Nanobody design against tail assembly chaperone E/41/14-like protein

The target is the tail assembly chaperone E/41/14-like protein from Enterobacterales.

Target sequence: MSEQNENIVILEEPIKRGDTLITQIEIIKPNAGHLRGIGLAALANADVDALTVILPRITVPNLTTQDCKSLHLPDLIAMAGKVIGFLSPKSEQ

Starting nanobody, numbered sequentially rather than by an antibody scheme: QVQLQESGGGLVQAGGSLRLSCAASAALSSFPITGWYRQAPGKERAAAAAAFGGGATLAADSVKGRFTISRDNAKNTVYLQMNSLKPEDTAVYYCAANSFRGGITTYWGQGTQVTVSS

The two are predicted to dock like this:
């Protein structure tokens, strides 16, 4: 069993980017710059608008806003979990 | 310990409707994401619909326009209204709720069978 990277989301529905398919996304730990203009309470409550704003800033490869709006439901849920996990105290994980 | 209890499943003819209910043992405000997943025979469990913080709801492409998720905070209950049912909707339907205290935790119900006959 290969070790899972805690910050990698494997997409159930790959995203087409030109001639390539994006099959997985790394979520990086946000800094204050990434969080600019985002309500932390909204993000912690999995507000979709807040998620759509932050994900383009912290994904590798970078998602566009349109990519975020087109995410399939299980992929959005998985990404929300990774983002919100960075906001939680680590001693409770 | 959070408990989720589904009800409302059963046998229905294609084109018909069912409403699933999921009663939570804790306030729904504790769960920024609540949703319904389903597992068809021989397939992995997949998300069907979810309600997010701020009031947004999303549905999987296969059920978009046919399934509507809603929440009743006073009753601590999540609903899935399923309309225009098709045989491929046959599955066990699970209620799920996500908590973000100390990381993300998913609580699952035991599931309710939905069978759609042609």
């Amino acid at each position: 069993m290969s070790e899972q990277n805690e910050n990698i989301v494997i997409l159930e529905e790959p995203i087409k980017r030109g001639d390539t398919l994006i099959t997985q996304i790394e979520i990086i730990k946000p800094n204050a710059g990434h969080l600019r203009g985002i309500g932390l309470a909204a993000l912690a409550n999995a507000d979709v608008d807040a998620l759509t704003v932050i994900l383009p800033r912290i994904t590798v490869p970078n998602l566009t806003t349109q990519d975020c709006k087109s995410l399939h439901l299980p992929d959005l849920i998985a990404m929300a979990g990774k983002v919100i996990g960075f906001l939680s105290p680590k001693s409770e994980q | 310990q959070v408990q989720l209890q589904e009800s409302g499943g059963g046998l229905v003819q294609a084109g018909g409707s069912l409403r699933l209910s999921c009663a939570a043992s804790a306030a729904l405000s504790s769960f920024p994401i609540t949703g319904w997943y389903r597992q068809a025979p021989g397939k992995e469990r997949a998300a069907a619909a979810a309600a997010f913080g701020g009031g947004a709801t999303l549905a999987a492409d296969s059920v978009k326009g046919r399934f509507t998720i809603s929440r009743d905070n006073a009753k601590n209950t999540v609903y899935l209204q399923m309309n225009s049912l098709k045989p491929e909707d046959t599955a066990v339907y699970y209620c799920a709720a996500n908590s973000f205290r100390g990381g993300i935790t998913t609580y699952w119900g035991q599931g309710t069978q939905v069978t759609v006959s042609s």

Every structure and binding effect described here is computed, not measured.

Trial 1 makes two mutations in the nanobody's CDR2, F52N and G54N, and predicted binding is much weaker. F52 originally sits among the target's A46, V48, L73, L76 and I77, while G54 grazes target D47. The variant cannot be placed reliably. A small polar amide is probably a poor substitute for a phenyl ring on this hydrophobic patch, although G54N may contribute. The starting sequence remains the working design.

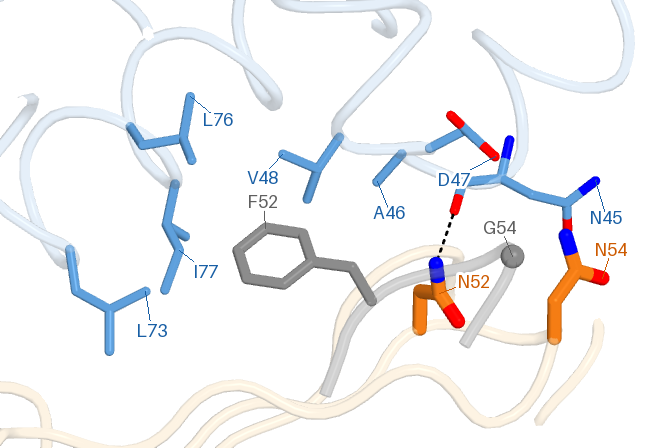
F52N and G54N near target A46, D47, V48, L73, L76 and I77, with old side chains in gray, new ones in orange and target residues in blue. These views use one predicted model apiece and draw its polar contacts as dashes; a bond that most other predictions lack is treated as absent in the text.

Trial 2 pairs F100W with G102F in CDR3 and is predicted to be beneficial. F100 lies against target I84 and makes a backbone hydrogen bond to target S88, whereas W100 keeps only the I84 contact. Position 102 goes from brushing target S88 and E92 to having no stable partner. The larger indole may cover the nonpolar surface around I84 better, but this trial cannot apportion the gain. Both mutations enter the working design.

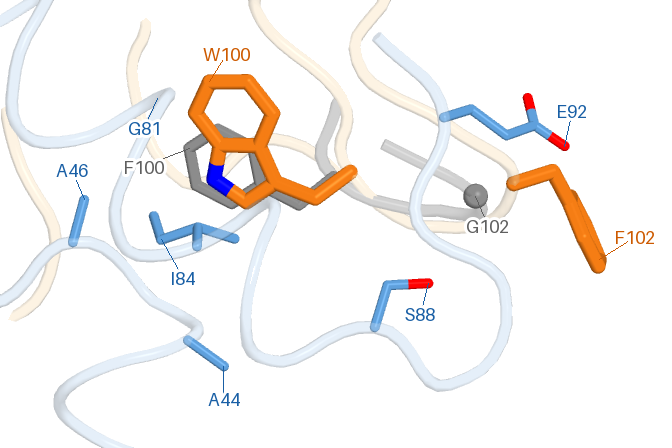
F100W and G102F, shown with target A44, G81, I84, S88 and E92.

Trial 3 tests G53S alone in CDR2, and predicted affinity is far lower. G53 forms backbone-to-backbone hydrogen bonds with target N45 and A46, and with serine there no dependable binding mode emerges. This close approach probably leaves no room for a side chain, or needs a backbone conformation that favors glycine. G53 stays.

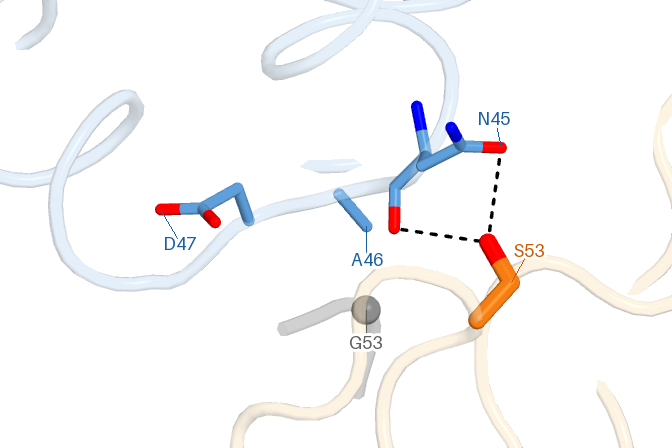
G53S beside target N45, A46 and D47.

Trial 4 combines P32S in CDR1 with G53R and L58H in CDR2, a set expected to hurt badly. In the working design, P32 rests on target N45, G53 bonds to the target backbone, and L58 meets target L73 and L76. The variant's placement is uncertain. Since even serine is disfavored at 53, arginine could account for the loss by itself. None of the mutations is kept.

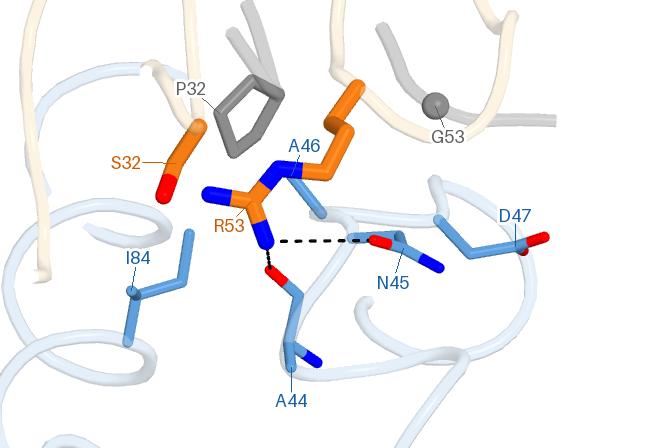
G53R and P32S with target A44, N45, A46, D47 and I84.

Trial 5 introduces F52I, A56K and A59G in CDR2 and is predicted to be strongly deleterious. Beforehand, F52 fills the hydrophobic patch, A56 contacts target V48, and A59 just reaches target L73. Afterward, no contacts can be assigned with confidence. Branched isoleucine may not span the surface that the ring covers, and lysine would bring a charge near V48. The working design is unchanged.

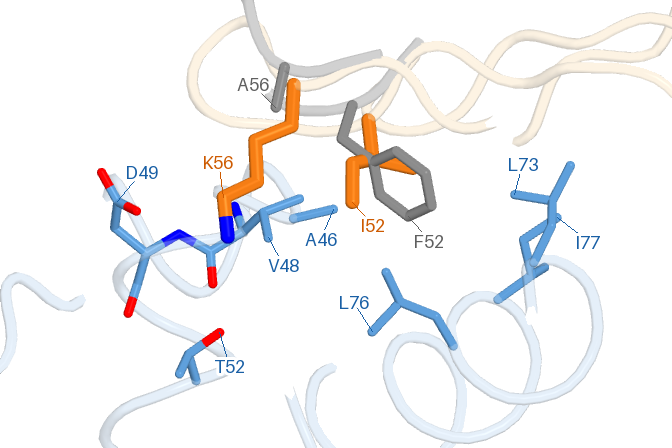
F52I and A56K, with the variant overlaid on the earlier design's pose, near target A46, V48, D49, L73, L76 and I77.

Trial 6 makes P32R in CDR1 and G54L in CDR2, giving much weaker predicted binding. P32 leans on target N45 and G54 lightly touches target N45 and D47, but the variant has no well-defined position on the target. Both mutations add bulk around the segment that G53 bonds to, so crowding or a change in loop shape is plausible. Both are dropped.

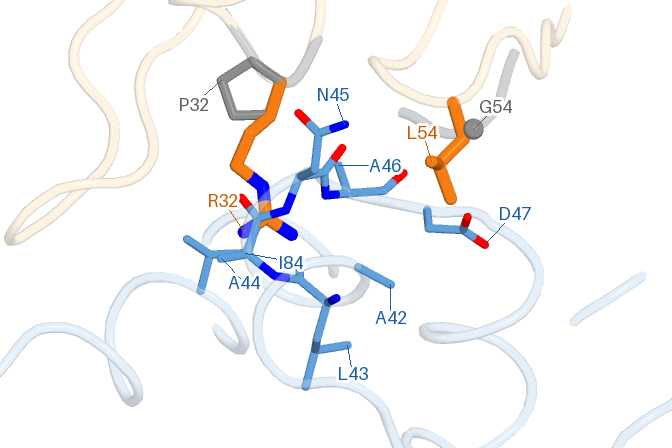
P32R and G54L, superimposed on the earlier design's pose, beside target A44, N45, A46 and D47.

Trial 7 makes the CDR2 mutation L58Q, and predicted affinity is higher. Leucine contacts target L73 and L76. Glutamine gives up L76, stays against L73 and adds a hydrogen bond to the backbone of target L71. The nanobody's framework residue D61 also gains a hydrogen bond to target H72. Glutamine seems to suit this edge of the patch because its methylene groups can lie on a leucine while its amide reaches exposed backbone. L58Q is carried forward.

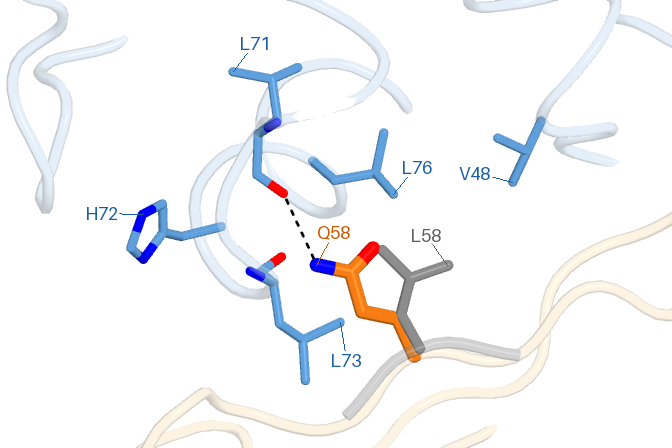
L58Q among target L71, H72, L73 and L76.

Trial 8 brings together F52A and A56V in CDR2 and W100M in CDR3, and is expected to hurt severely. The working design has F52 on the hydrophobic patch, A56 on target V48, and W100 on target A44 and I84. The variant yields no trustworthy complex. Removing the F52 ring is a likely cause, though the other mutations cannot be cleared. All are discarded.

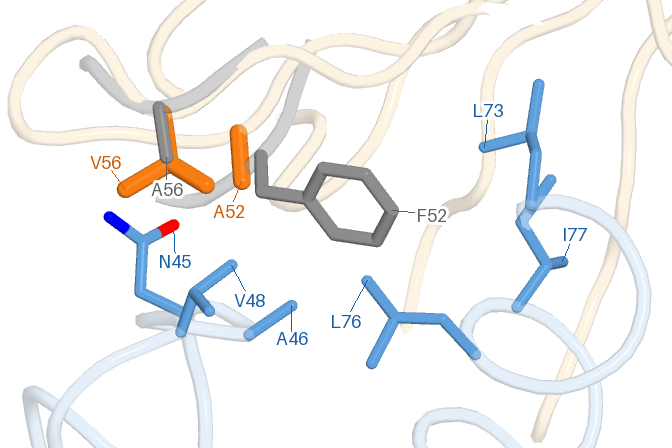
F52A and A56V, laid over the earlier design's pose, with target A46, V48, L73, L76 and I77.

Trial 9 places G53F and Q58Y in CDR2, and predicted binding is far weaker. Both original residues hydrogen-bond to the target backbone, G53 at N45 and A46 and Q58 at L71. Where the new rings would sit is unresolved. The loss fits a need for glycine at 53 and says little about tyrosine at 58. Neither is adopted.

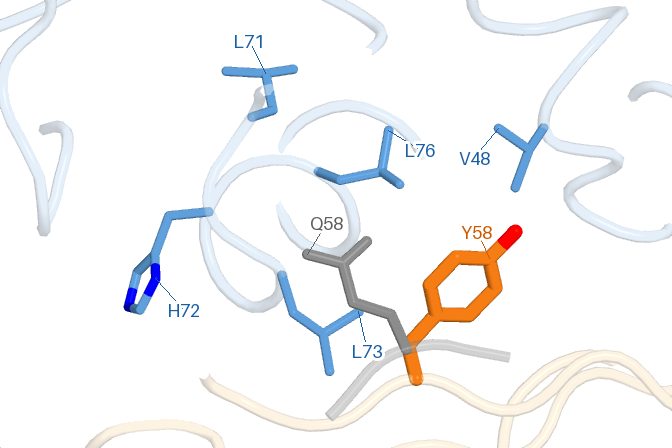
Q58Y near target L71, H72, L73 and L76.

Trial 10, with F52Y in CDR2 and W100L and F102G in CDR3, is predicted to be highly deleterious. It alters the ring on the hydrophobic patch, the indole on target A44 and I84, and a glancing contact between F102 and target S91. No reliable arrangement replaces these. Burying a tyrosine hydroxyl among nonpolar residues could be costly, but the smaller CDR3 side chains may matter too. The working design stands.

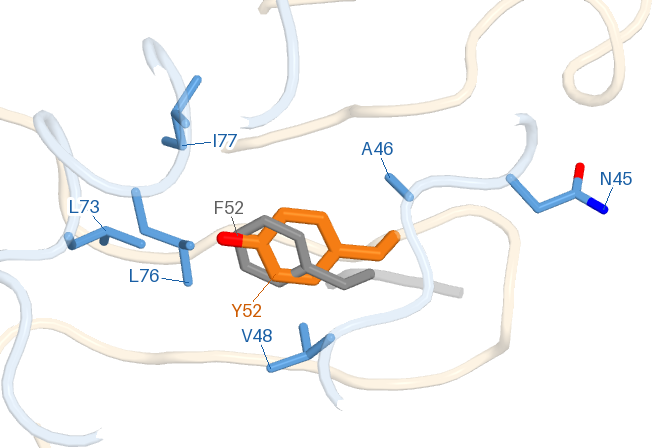
F52Y with target A46, V48, L73, L76 and I77.

Trial 11 mutates each CDR with F31T, G53Y and F102S, and predicted affinity is much lower. F31 and F102 only skim target N45 and S91, respectively, while G53 holds the backbone pairing. The variant does not settle into a clear binding mode. Losing the glycine is again the simplest explanation, and the set is rejected.

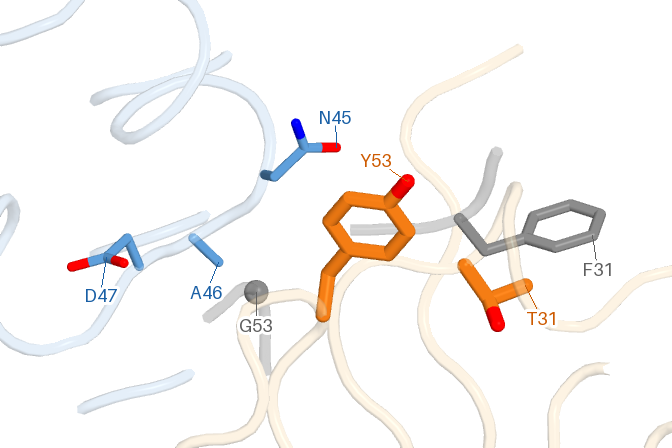
G53Y and F31T next to target N45, A46 and D47.

Trial 12 makes the CDR3 reversion W100F, which is expected to hurt. Tryptophan contacts target A44 and I84, while phenylalanine contacts target G81 and I84 and recovers the backbone hydrogen bond to target S88. In this version of the loop, the indole's reach toward A44 appears to be worth more than those gains. W100 is retained.

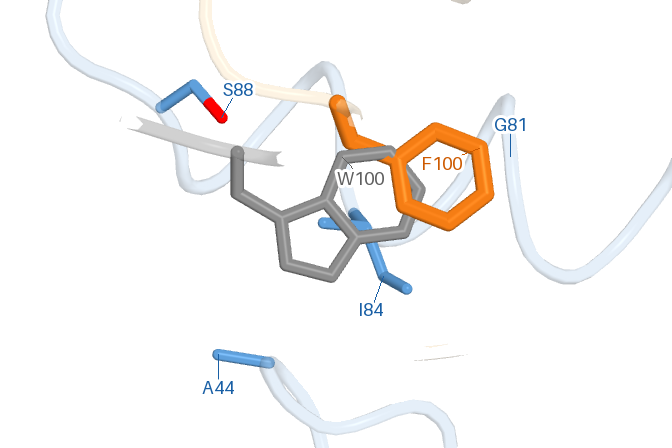
W100F among target A44, G81, I84 and S88.

Trial 13 combines A56T in CDR2 with I104L in CDR3 and is predicted to be neutral. Threonine meets target V48 as alanine does. I104 lies along target G81, I84 and G85, of which leucine keeps only G81. Both positions seem to tolerate modest changes, unless opposite effects cancel. Neither mutation is taken up.

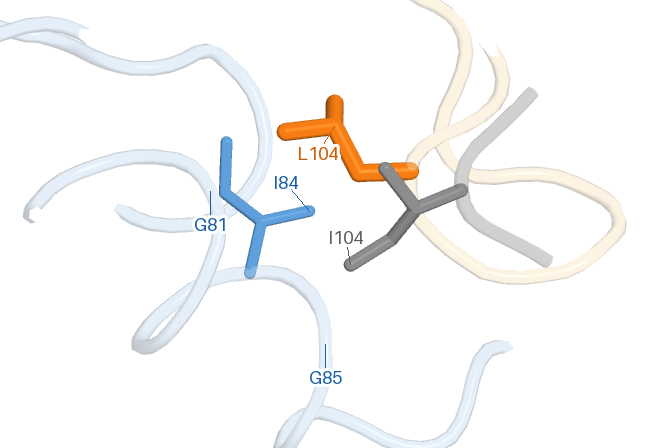
I104L beside target G81, I84 and G85.

Trial 14 applies A50I, G53K and A59M to CDR2, for much weaker predicted binding. A50 makes only faint contact with target L73 and I77, and A59 with L73, while G53 bonds to target N45 and A46. The variant's orientation is too uncertain to give new contacts. The result matches every other replacement of G53, so the effect of enlarging the alanines is unknown. The set is left out.

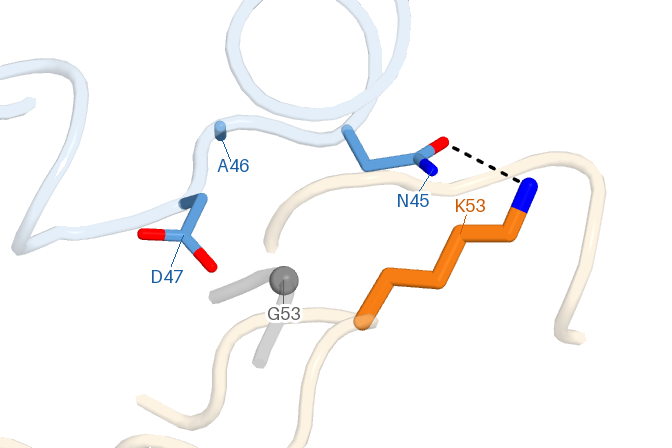
G53K with target N45, A46 and D47.

Trial 15 tests R101L in CDR3, and predicted affinity is about the same. Neither arginine nor leucine engages the target steadily, which probably explains why removing the charge matters so little. Nanobody I104 loses its contact with target G81 at no evident cost. The working design keeps R101.

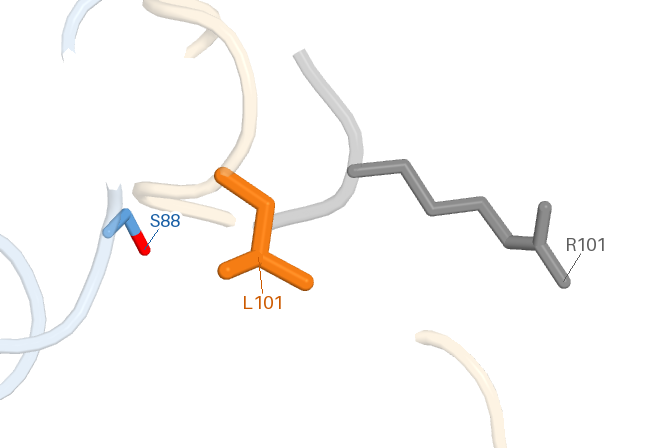
R101L, shown with target S88.

Trial 16 makes N98L, W100F and I104T in CDR3, and predicted binding is stronger. N98 has no lasting target contact, whereas L98 just reaches target I77. Position 100 moves from target A44 and I84 to G81 and I84, and T104 gives up isoleucine's contacts with target G81, I84 and G85. In CDR1, I33 gains a contact with target I77. Because W100F alone is predicted to be deleterious, one or both of its companions presumably compensate, perhaps by letting the loops settle closer to I77. The contacts do not fully explain the gain. All three mutations are kept.

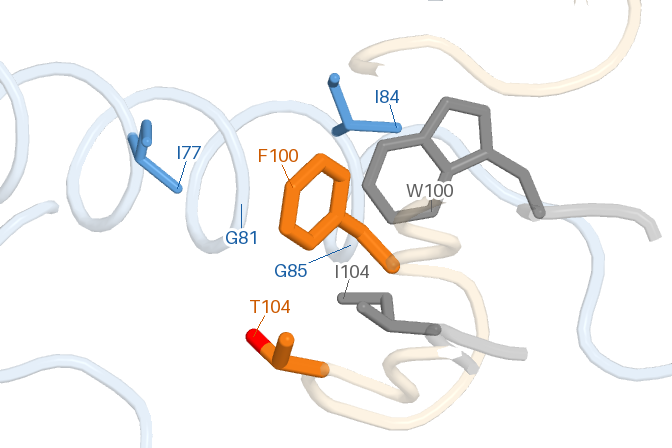
W100F and I104T, with the old nanobody overlaid on the new pose, near target I77, G81, I84 and G85.

The design from trial 16 is the best overall, with a confidently modelled interface and much stronger predicted binding than the start. It carries L58Q, N98L, G102F and I104T, and position 100 is back to its original phenylalanine.

Final sequence: QVQLQESGGGLVQAGGSLRLSCAASAALSSFPITGWYRQAPGKERAAAAAAFGGGATQAADSVKGRFTISRDNAKNTVYLQMNSLKPEDTAVYYCAALSFRFGTTTYWGQGTQVTVSS

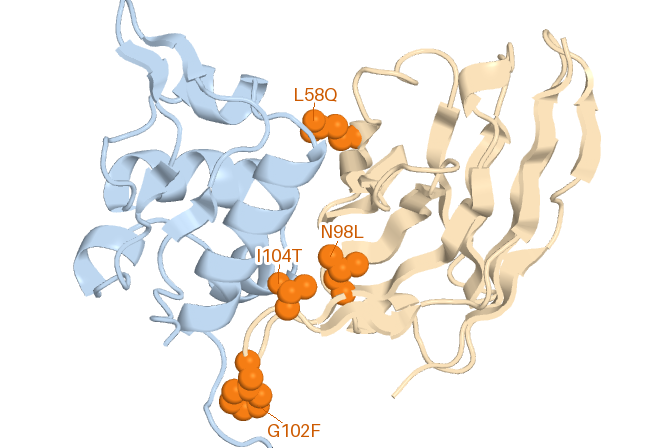
The whole final complex, with the target in pale blue, the nanobody in pale orange and side chains that differ from the start as orange spheres.

The predictions favor a binder that covers the target's hydrophobic patch at A46, V48, L73, L76 and I77 and hydrogen-bonds to the backbone on either side. Nanobody F52 occupies the center, supported by nonpolar I33, A47 and A56. On one side, G53 pairs with the backbone of target N45 and A46, while P32 rests on target N45 and I84. On the other, glutamine is preferred to leucine at 58, where it bonds to the backbone of target L71, with nanobody D61 bonding to target H72.

In CDR3, the favored designs place an aromatic residue at 100 against target I84, with the choice of tryptophan or phenylalanine best judged alongside the rest of the loop. F102 lies against target K90 in the final model, though its own contribution is untested. Positions 101 and 104 appear more permissive.

The predictions argue most clearly against replacing G53, where even serine is strongly disfavored. Every variant lacking F52 also fares far worse, as do those replacing P32 or G54, although these always carry other mutations. The favored course is to preserve that ring, the proline and both glycines, and to seek gains at the polar rim of the patch and in CDR3.